# Fitting a helical minibinder to a Grx4 glutaredoxin

A surface that mixes exposed hydrophobic side chains, acidic groups and open backbone poses a difficult chemical problem: a binder must cover the nonpolar parts without leaving buried polar groups unpartnered. The target here was such a surface on a Grx4-family monothiol glutaredoxin from a Euryarchaeota archaeon, and the binder was a 69-residue helical minibinder. All structures and binding effects described here are computed predictions, not measurements.

Target sequence: MTEFNWTPDELQAIVDEHLIVLFMKGTPEAPQCGFSNRAAQVLNQLAHPYASVNILTDRIAIPSVCQWSDFPTMPQVFVGGELIGGSDIALEMLQSGELKSMVSEARESRGMPGDWTQES

Starting binder: DEEAEERLREVFYNAAKYAVREGLTPEEIEEVMRRALELWDIMAELGEPDPEDVYDYMAQEIFRIARRR

Predicted starting complex, target first:
């Protein structure tokens, strides 16, 4: 069984496989940092499913993610395989409506309906 | 104290390196640093100073500025 080694290929696979990915300290249910909590709350408010990756599970996780993304802090939010920023930027984009637009565009690029608020 | 001040200098240095790598102008770097110092002063007044929170602020501002181009 191949272990997860936080390589660029493995990290890229995660953000390509999931429309929205949050790299954070802790989990959305038990955040370990105020900034990580804010990012999780932003994504919860968006009401679109997202994957979360707890970078506290491995000593090499933070340096690996930061080196691969060229963004030197946590949390990190990815939409459609692209880094959009951390908690402050994600919050601003939610408030402006830009985050919803970006998710809609990413969904359409992957062959999904752009609007997800009617899904359930 | 002395350890927190040393760490603060270290995070400012690291943020400056990141800002230069991202192509920020000297004026943009100065403004980010000025705002970061204001945040630090506020946090110190409230009894909750943390150099890592200031670093996170700077990194996000640098990313945002670089992305606007």
């Amino acid at each position: 069984m191949t272990e997860f080694n936080w390589t660029p290929d493995e990290l890229q696979a995660i953000v390509d496989e999931h429309l929205i990915v949050l790299f954070m300290k802790g989990t959305p249910e038990a955040p370990q940092c105020g900034f990580s909590n804010r990012a999780a709350q932003v994504l919860n408010q968006l009401a679109h499913p997202y994957a979360s990756v707890n970078i506290l599970t491995d000593r090499i996780a933070i340096p690996s993610v930061c080196q691969w993304s060229d963004f030197p802090t946590m949390p990190q939010v990815f939409v459609g395989g692209e880094l959009i920023g951390g908690s402050d930027i994600a919050l601003e984009m939610l408030q402006s409506g830009e985050l919803k637009s970006m998710v809609s565009e990413a969904r359409e690029s992957r062959g999904m309906p752009g609007d997800w608020t009617q899904e359930s | 104290d002395e350890e927190a001040e040393e760490r603060l200098r270290e995070v400012f240095y690291n943020a400056a390196k990141y800002a230069v790598r991202e192509g920020l102008t000297p004026e943009e770097i100065e403004e980010v640093m000025r705002r970061a110092l204001e945040l630090w002063d506020i946090m110190a007044e409230l009894g909750e100073p943390d150099p890592e929170d200031v670093y996170d602020y700077m990194a996000q501002e640098i990313f945002r500025i670089a992305r606007r181009r």

In the starting model, the binder's third helix lay across the site. Its D53 and D56 met target F35, Y55 and A59 lay against target P72, and Q60 hydrogen-bonded to the target backbone from S87 to I89. Further along, binder F63 and R64 covered target I89, while R67 reached the target backbone at I84. Binder Y18, on the first helix, also touched P72.

Each candidate was made from the incumbent, the best design so far, and compared with it. Mutations always refer to the binder.

## Y57L + R67Y

Y57L + R67Y was disfavored by the calculation. Both positions lie on the third helix, where Y57 had made no lasting target contact and R67 had hydrogen-bonded to the backbone of target I84. Tyrosine may have been unable to replace arginine's long, flexible donor, but the candidate could not be placed reliably on the target, and either mutation could have been responsible.

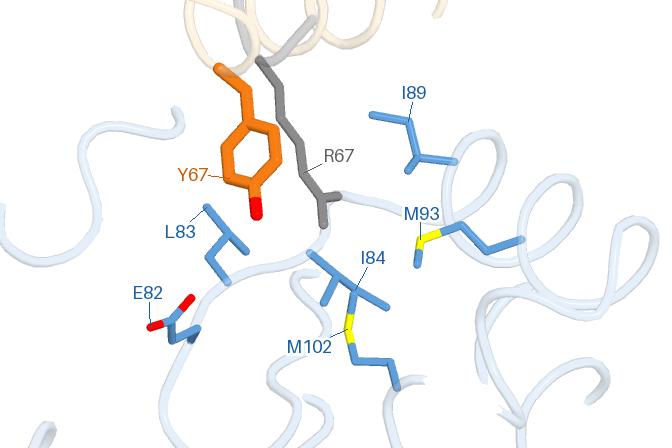
R67Y near target L83, I84 and I89, with the old side chain in gray, the new one in orange and target residues in blue. The close-ups each come from a single predicted structure, whose polar contacts are dashed; the description keeps to bonds found in a majority of the models.

## Y18V + R64F

The predicted effect of Y18V + R64F was negative. Binder Y18 had rested against target P72, and R64 against target I89. Valine offers much less reach than tyrosine, while phenylalanine replaces a flexible, charged chain with a rigid ring. With the binding geometry left uncertain, neither explanation could be confirmed.

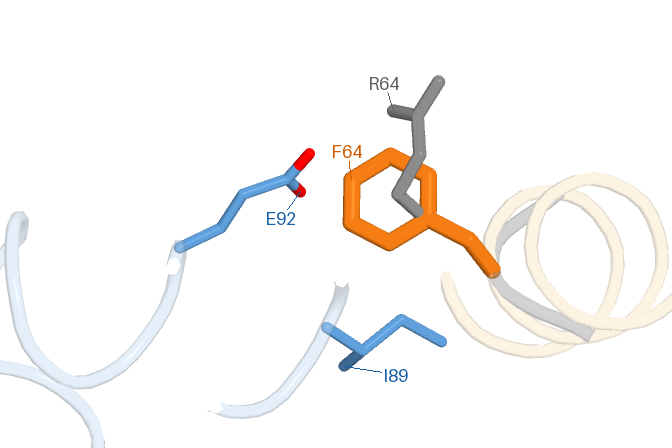
R64F beside target I89 and E92, with the candidate laid onto the earlier design's pose.

## Q60D + F63R

The calculation disfavored Q60D + F63R, and no dependable complex emerged. Binder Q60 had hydrogen-bonded to the backbone of target S87, D88 and I89, and F63 had covered target F71, L83, I84, G85 and I89. The pair shortened a hydrogen-bonding side chain and put a charge where a ring had met a nonpolar patch, both plausible costs.

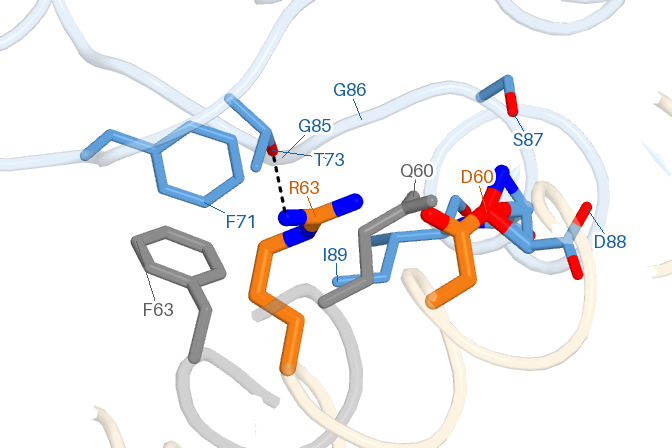
Q60D + F63R with target F71, G85, S87, D88 and I89.

## Y55F + Q60E

Y55F + Q60E was favored by the calculation and became the incumbent. Binder F55 kept the contact with target P72 without tyrosine's hydroxyl. E60 retained the hydrogen bonds to the target backbone at S87, D88 and I89, added G86, and also lay against target F71 and I89.

Target S87 begins a helix, where exposed backbone NH groups commonly welcome an anion. This may explain why a carboxylate was accommodated despite the like charge of target D88 nearby, although the gain belonged to the two mutations together.

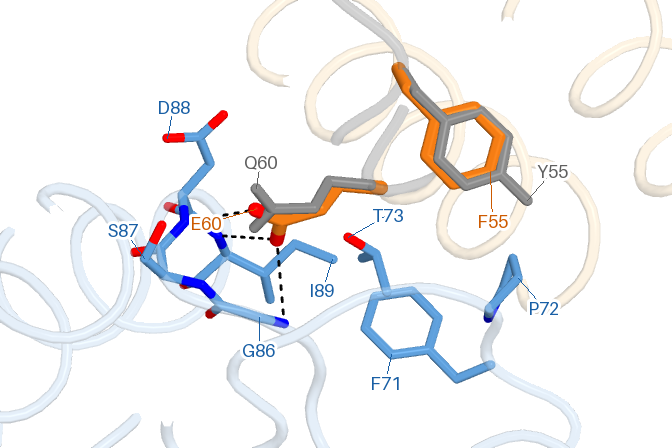
Y55F + Q60E with target F71, P72 and the G86 to I89 segment.

## A59Q + R64W

For A59Q + R64W, the predicted effect was strongly negative. In the incumbent, binder A59 sat against target P72 and T73, and R64 both touched target I89 and formed a salt bridge with target E92. Glutamine may have crowded the first site, and tryptophan could not supply the charge for the second. The candidate's position on the target was unresolved.

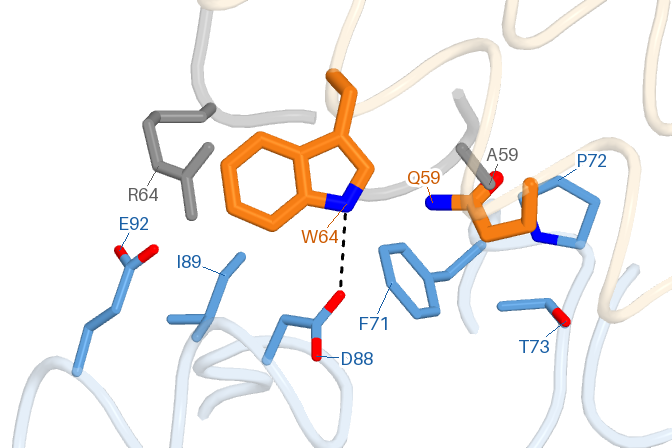
A59Q + R64W near target P72, T73, I89 and E92.

## R21K + E60R

R21K + E60R was strongly disfavored, with no trustworthy binding arrangement. Binder R21, on the first helix, had only grazed target D70, and lysine preserved its charge. The likelier cause was E60R, which put a long, positive hydrogen-bond donor where glutamate had engaged the target backbone from G86 to I89.

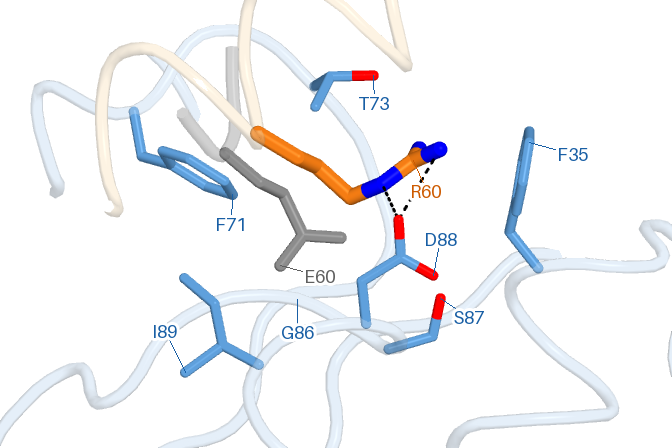
E60R with target F71, T73 and G86 to I89.

## E60W

On its own, E60W had a large negative predicted effect. Tryptophan is bulky and has no counterpart to the carboxylate oxygens that had bonded to the target backbone from G86 to I89. The model no longer settled on a reliable interface, suggesting that nonpolar surface was no substitute for those hydrogen bonds.

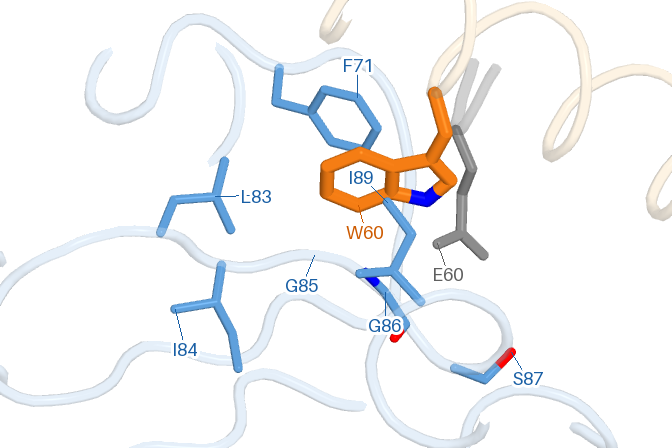
E60W among target F71, G85, G86, S87 and I89.

## D53E + A59L

The calculation strongly disfavored D53E + A59L. Binder D53 had touched target F35, and glutamate lengthened it without changing its charge. Leucine added a branched side chain where A59 had already reached target P72 and T73. Crowding there was a reasonable inference, but the docking was too uncertain to show it.

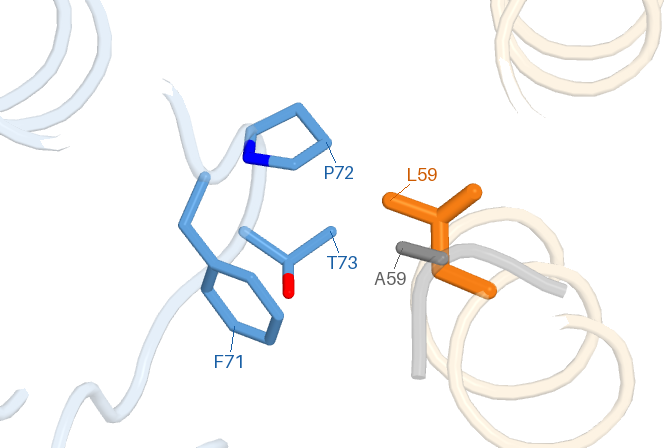
A59L facing target F71, P72 and T73.

## F55Y + A59G

F55Y + A59G was disfavored. The restored tyrosine lay against target T73 instead of P72, and G59 only brushed target F71 and T73. Nearby, binder D56 exchanged its hydrogen bond to target T73 for one to the backbone of target M74, while settling against T73 and gaining a salt bridge with target K25.

These new contacts evidently did not compensate. Both mutated positions had left P72, and glycine also tends to destabilize helices.

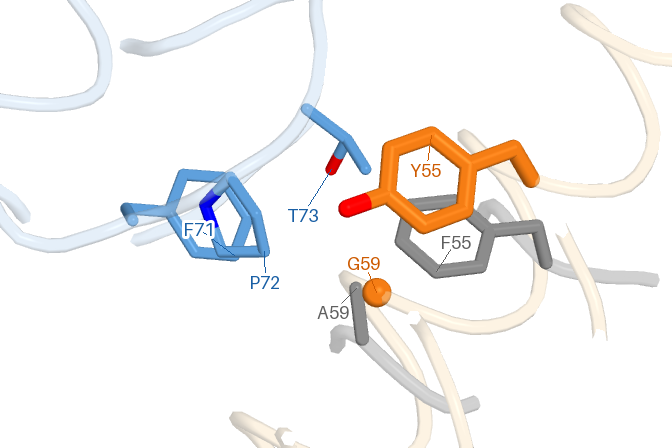
F55Y + A59G beside target F71, P72 and T73.

## Y18F + D53K

The predicted effect of Y18F + D53K was negative. Binder F18 still met target P72, but lacked the hydroxyl with which the incumbent's Y18 hydrogen-bonded to the backbone of target D70. K53 touched target F35, as aspartate had. The lost hydrogen bond was the visible difference, though the charge reversal may also have mattered.

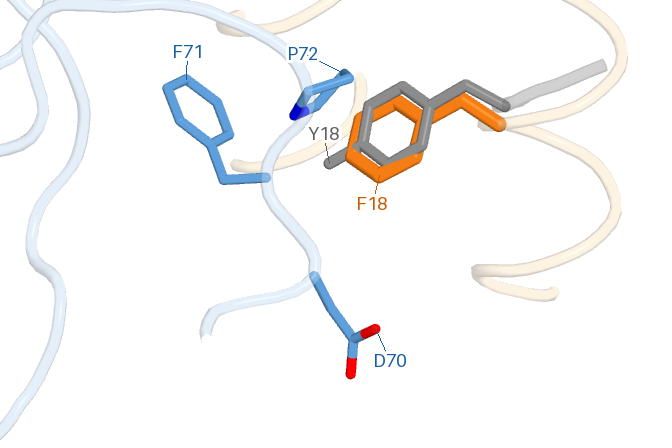
Y18F next to target D70, F71 and P72.

## A59E + E60D

A59E + E60D was heavily disfavored by the calculation, which found no convincing placement. The first mutation brought bulk and charge to the close contact with target P72 and T73. The second shortened the side chain that had reached the target backbone from G86 to I89. Either could have disturbed the center of the interface.

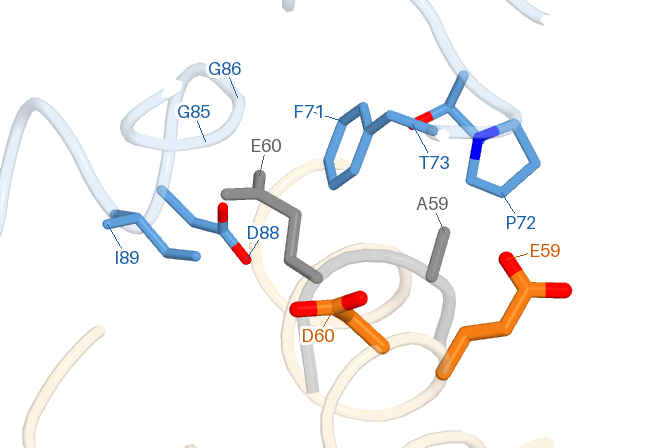
A59E + E60D with target P72, T73, G86, D88 and I89.

## Y18E + F63I

Y18E + F63I had a strongly negative predicted effect, leaving the binder's orientation in doubt. Glutamate removed the ring against target P72 and introduced a negative charge near target D70. Isoleucine kept binder position 63 hydrophobic, but its shorter, branched shape may not have spanned the patch formed by target F71, L83, I84, G85 and I89.

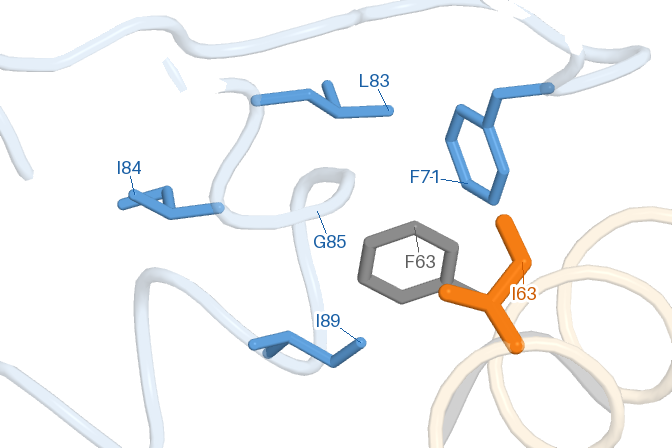
F63I against target F71, L83, I84, G85 and I89, with the candidate laid onto the earlier design's pose.

## D56I

The calculation favored D56I, which was carried forward into a new incumbent. Binder D56 had touched target F35 and hydrogen-bonded to target T73. Isoleucine gave up that bond and made nonpolar contact with both residues, while binder R67 gained a hydrogen bond to the backbone of target L83.

Removing water from a carboxylate is costly. Beside an aromatic ring and a threonine methyl group, a hydrocarbon side chain was probably worth more than the lost bond.

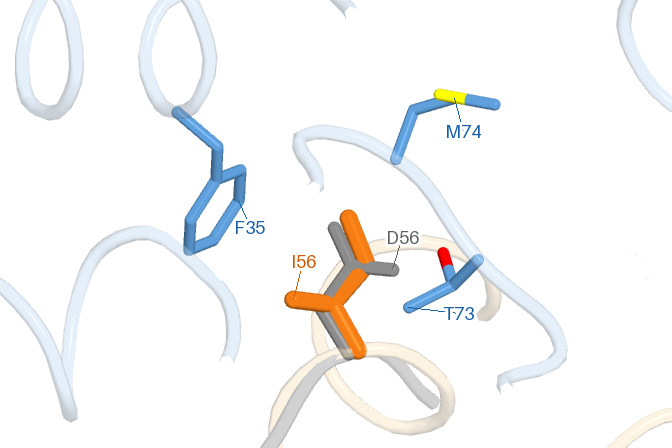
D56I with target F35, T73 and M74.

## I42S + D53A

The predicted effect of I42S + D53A was positive, and this candidate became the incumbent. Binder position 42, on the second helix, had no persistent target contact before or after. A53 kept the contact with target F35, and binder R67 lost its bond to the backbone of target L83.

The contacts did not explain the gain. Alanine suits a helix and removed a charge beside F35, but an indirect contribution from S42 could not be excluded.

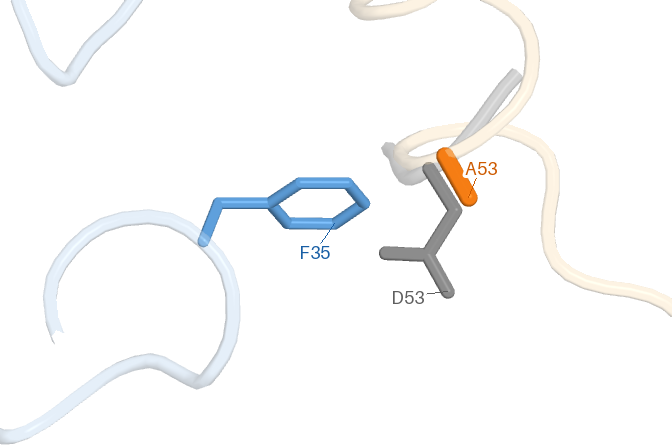
D53A beside target F35.

## A53M + F55Q

A53M + F55Q was disfavored by the calculation. Binder M53 remained against target F35. F55 had covered both target P72 and T73, whereas Q55 met only T73. A new salt bridge between binder E52 and target K25, and contact between binder A59 and T73, did not offset the change. Aromatic rings stack well against proline, so losing that pairing was a plausible cause, though methionine was not tested alone.

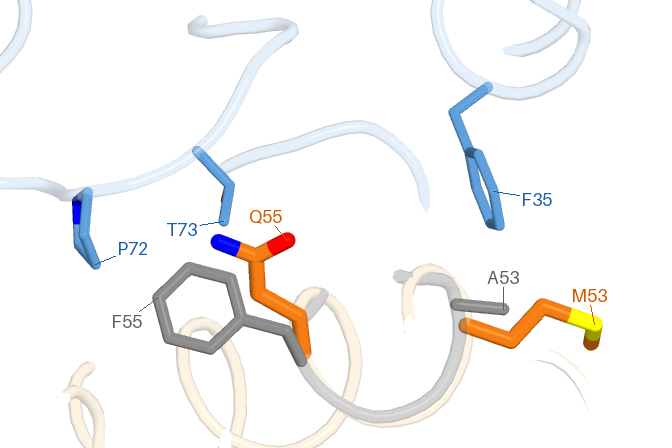
A53M + F55Q with target F35, P72 and T73.

## A59L + R64F

With A59L + R64F, the predicted effect was large and negative, and no credible complex was obtained. Binder A59 had been nestled against target F71 and P72, while R64 had covered target I89 and paired with target E92. Leucine probably needed more room than was available, and phenylalanine could not form the salt bridge. Their separate costs remained unknown.

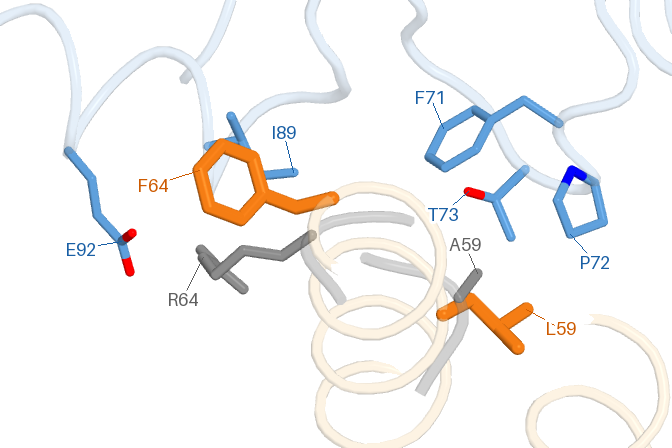
A59L + R64F near target F71, P72, I89 and E92.

## E60D

E60D alone was strongly disfavored. Aspartate still touched target G86, D88 and I89 and hydrogen-bonded to their backbone, but the bond to target S87 was gone. The like charge of target D88 remained close. Since the binder's charge was unchanged, the result pointed to reach: one methylene group apparently let glutamate engage the whole backbone segment.

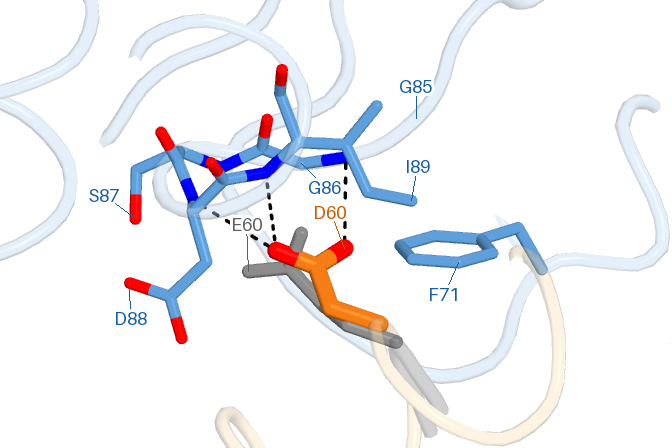
E60D with target G86, S87, D88 and I89.

## R21A

The predicted effect of R21A was essentially neutral, and the incumbent was kept. Binder R21 had by now formed a salt bridge with target D70, which alanine could not maintain. The close approach of binder E22 to D70, a like-charge pairing, also disappeared. The changes may have canceled, or the peripheral salt bridge may have been worth little.

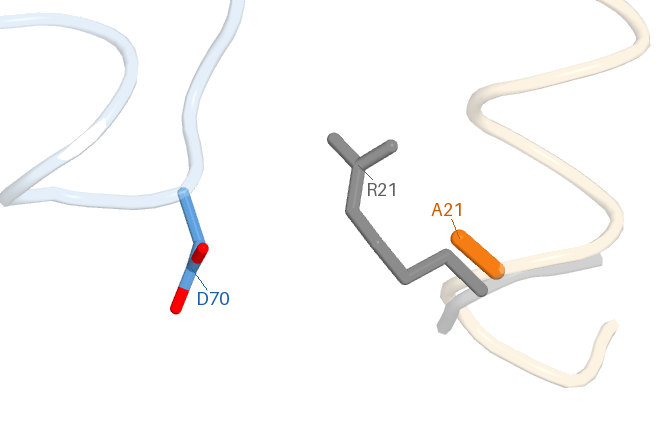
R21A near target D70.

## T25S

The calculation was indifferent to T25S, and the mutation was not retained. Binder position 25 lies in a loop, and neither threonine nor serine held any contact with the target. Removing a methyl group away from the interface would be expected to matter little.

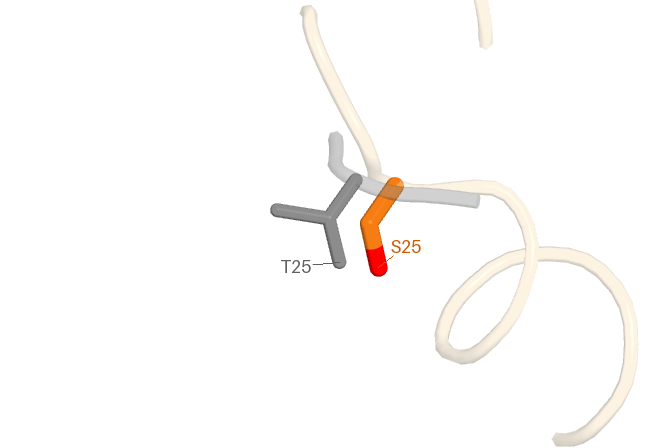
T25S, with no target residue close enough to be drawn.

## The resulting design

The best design carried I42S + D53A + Y55F + D56I + Q60E. The calculation strongly favored it over the starting binder and modeled its interface with confidence.

Final binder: DEEAEERLREVFYNAAKYAVREGLTPEEIEEVMRRALELWDSMAELGEPDPEAVFIYMAEEIFRIARRR

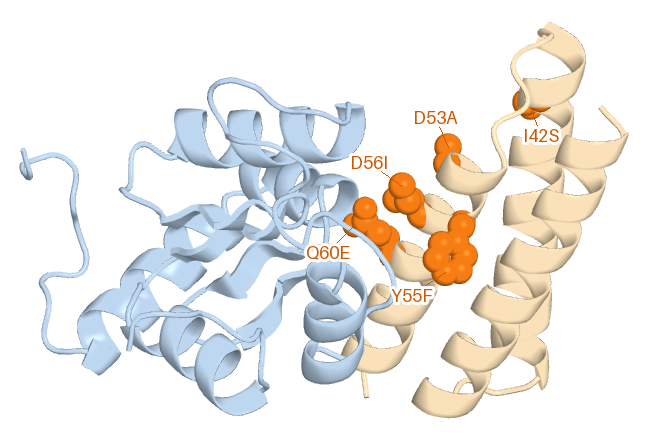
The whole final complex, with the target in pale blue, the binder in pale orange and side chains that differ from the start as orange spheres.

## What the predictions favor at this site

The predictions favor a helix that presents a glutamate amid closely fitted nonpolar side chains. The clearest requirement was binder E60, bonded to the target backbone from G86 to I89. Aspartate and tryptophan were each strongly disfavored alone, as was arginine in a pair. The other isolated preference was for isoleucine over aspartate at binder position 56, against target F35 and T73.

The remaining preferences rest on paired mutations and are less certain. On the binder, they point to alanine at 53 beside target F35, phenylalanine at 55 over target P72 and T73, and phenylalanine at 63 on the patch around target F71 and I89. Position 59 appears to need alanine, since every candidate with a larger residue or glycine there was disfavored. Binder Y18 supplies a ring for target P72, and R64 combines contact with target I89 and a salt bridge to target E92.

The changes to avoid are a shorter, bulkier or positive residue at 60, added bulk at 59, loss of the rings at 18, 55 and 63, and an aromatic residue at 64. Extra salt bridges at the rim are a poor guide: those gained with target K25 rescued no candidate, and the one with target D70 could be given up with no clear predicted cost.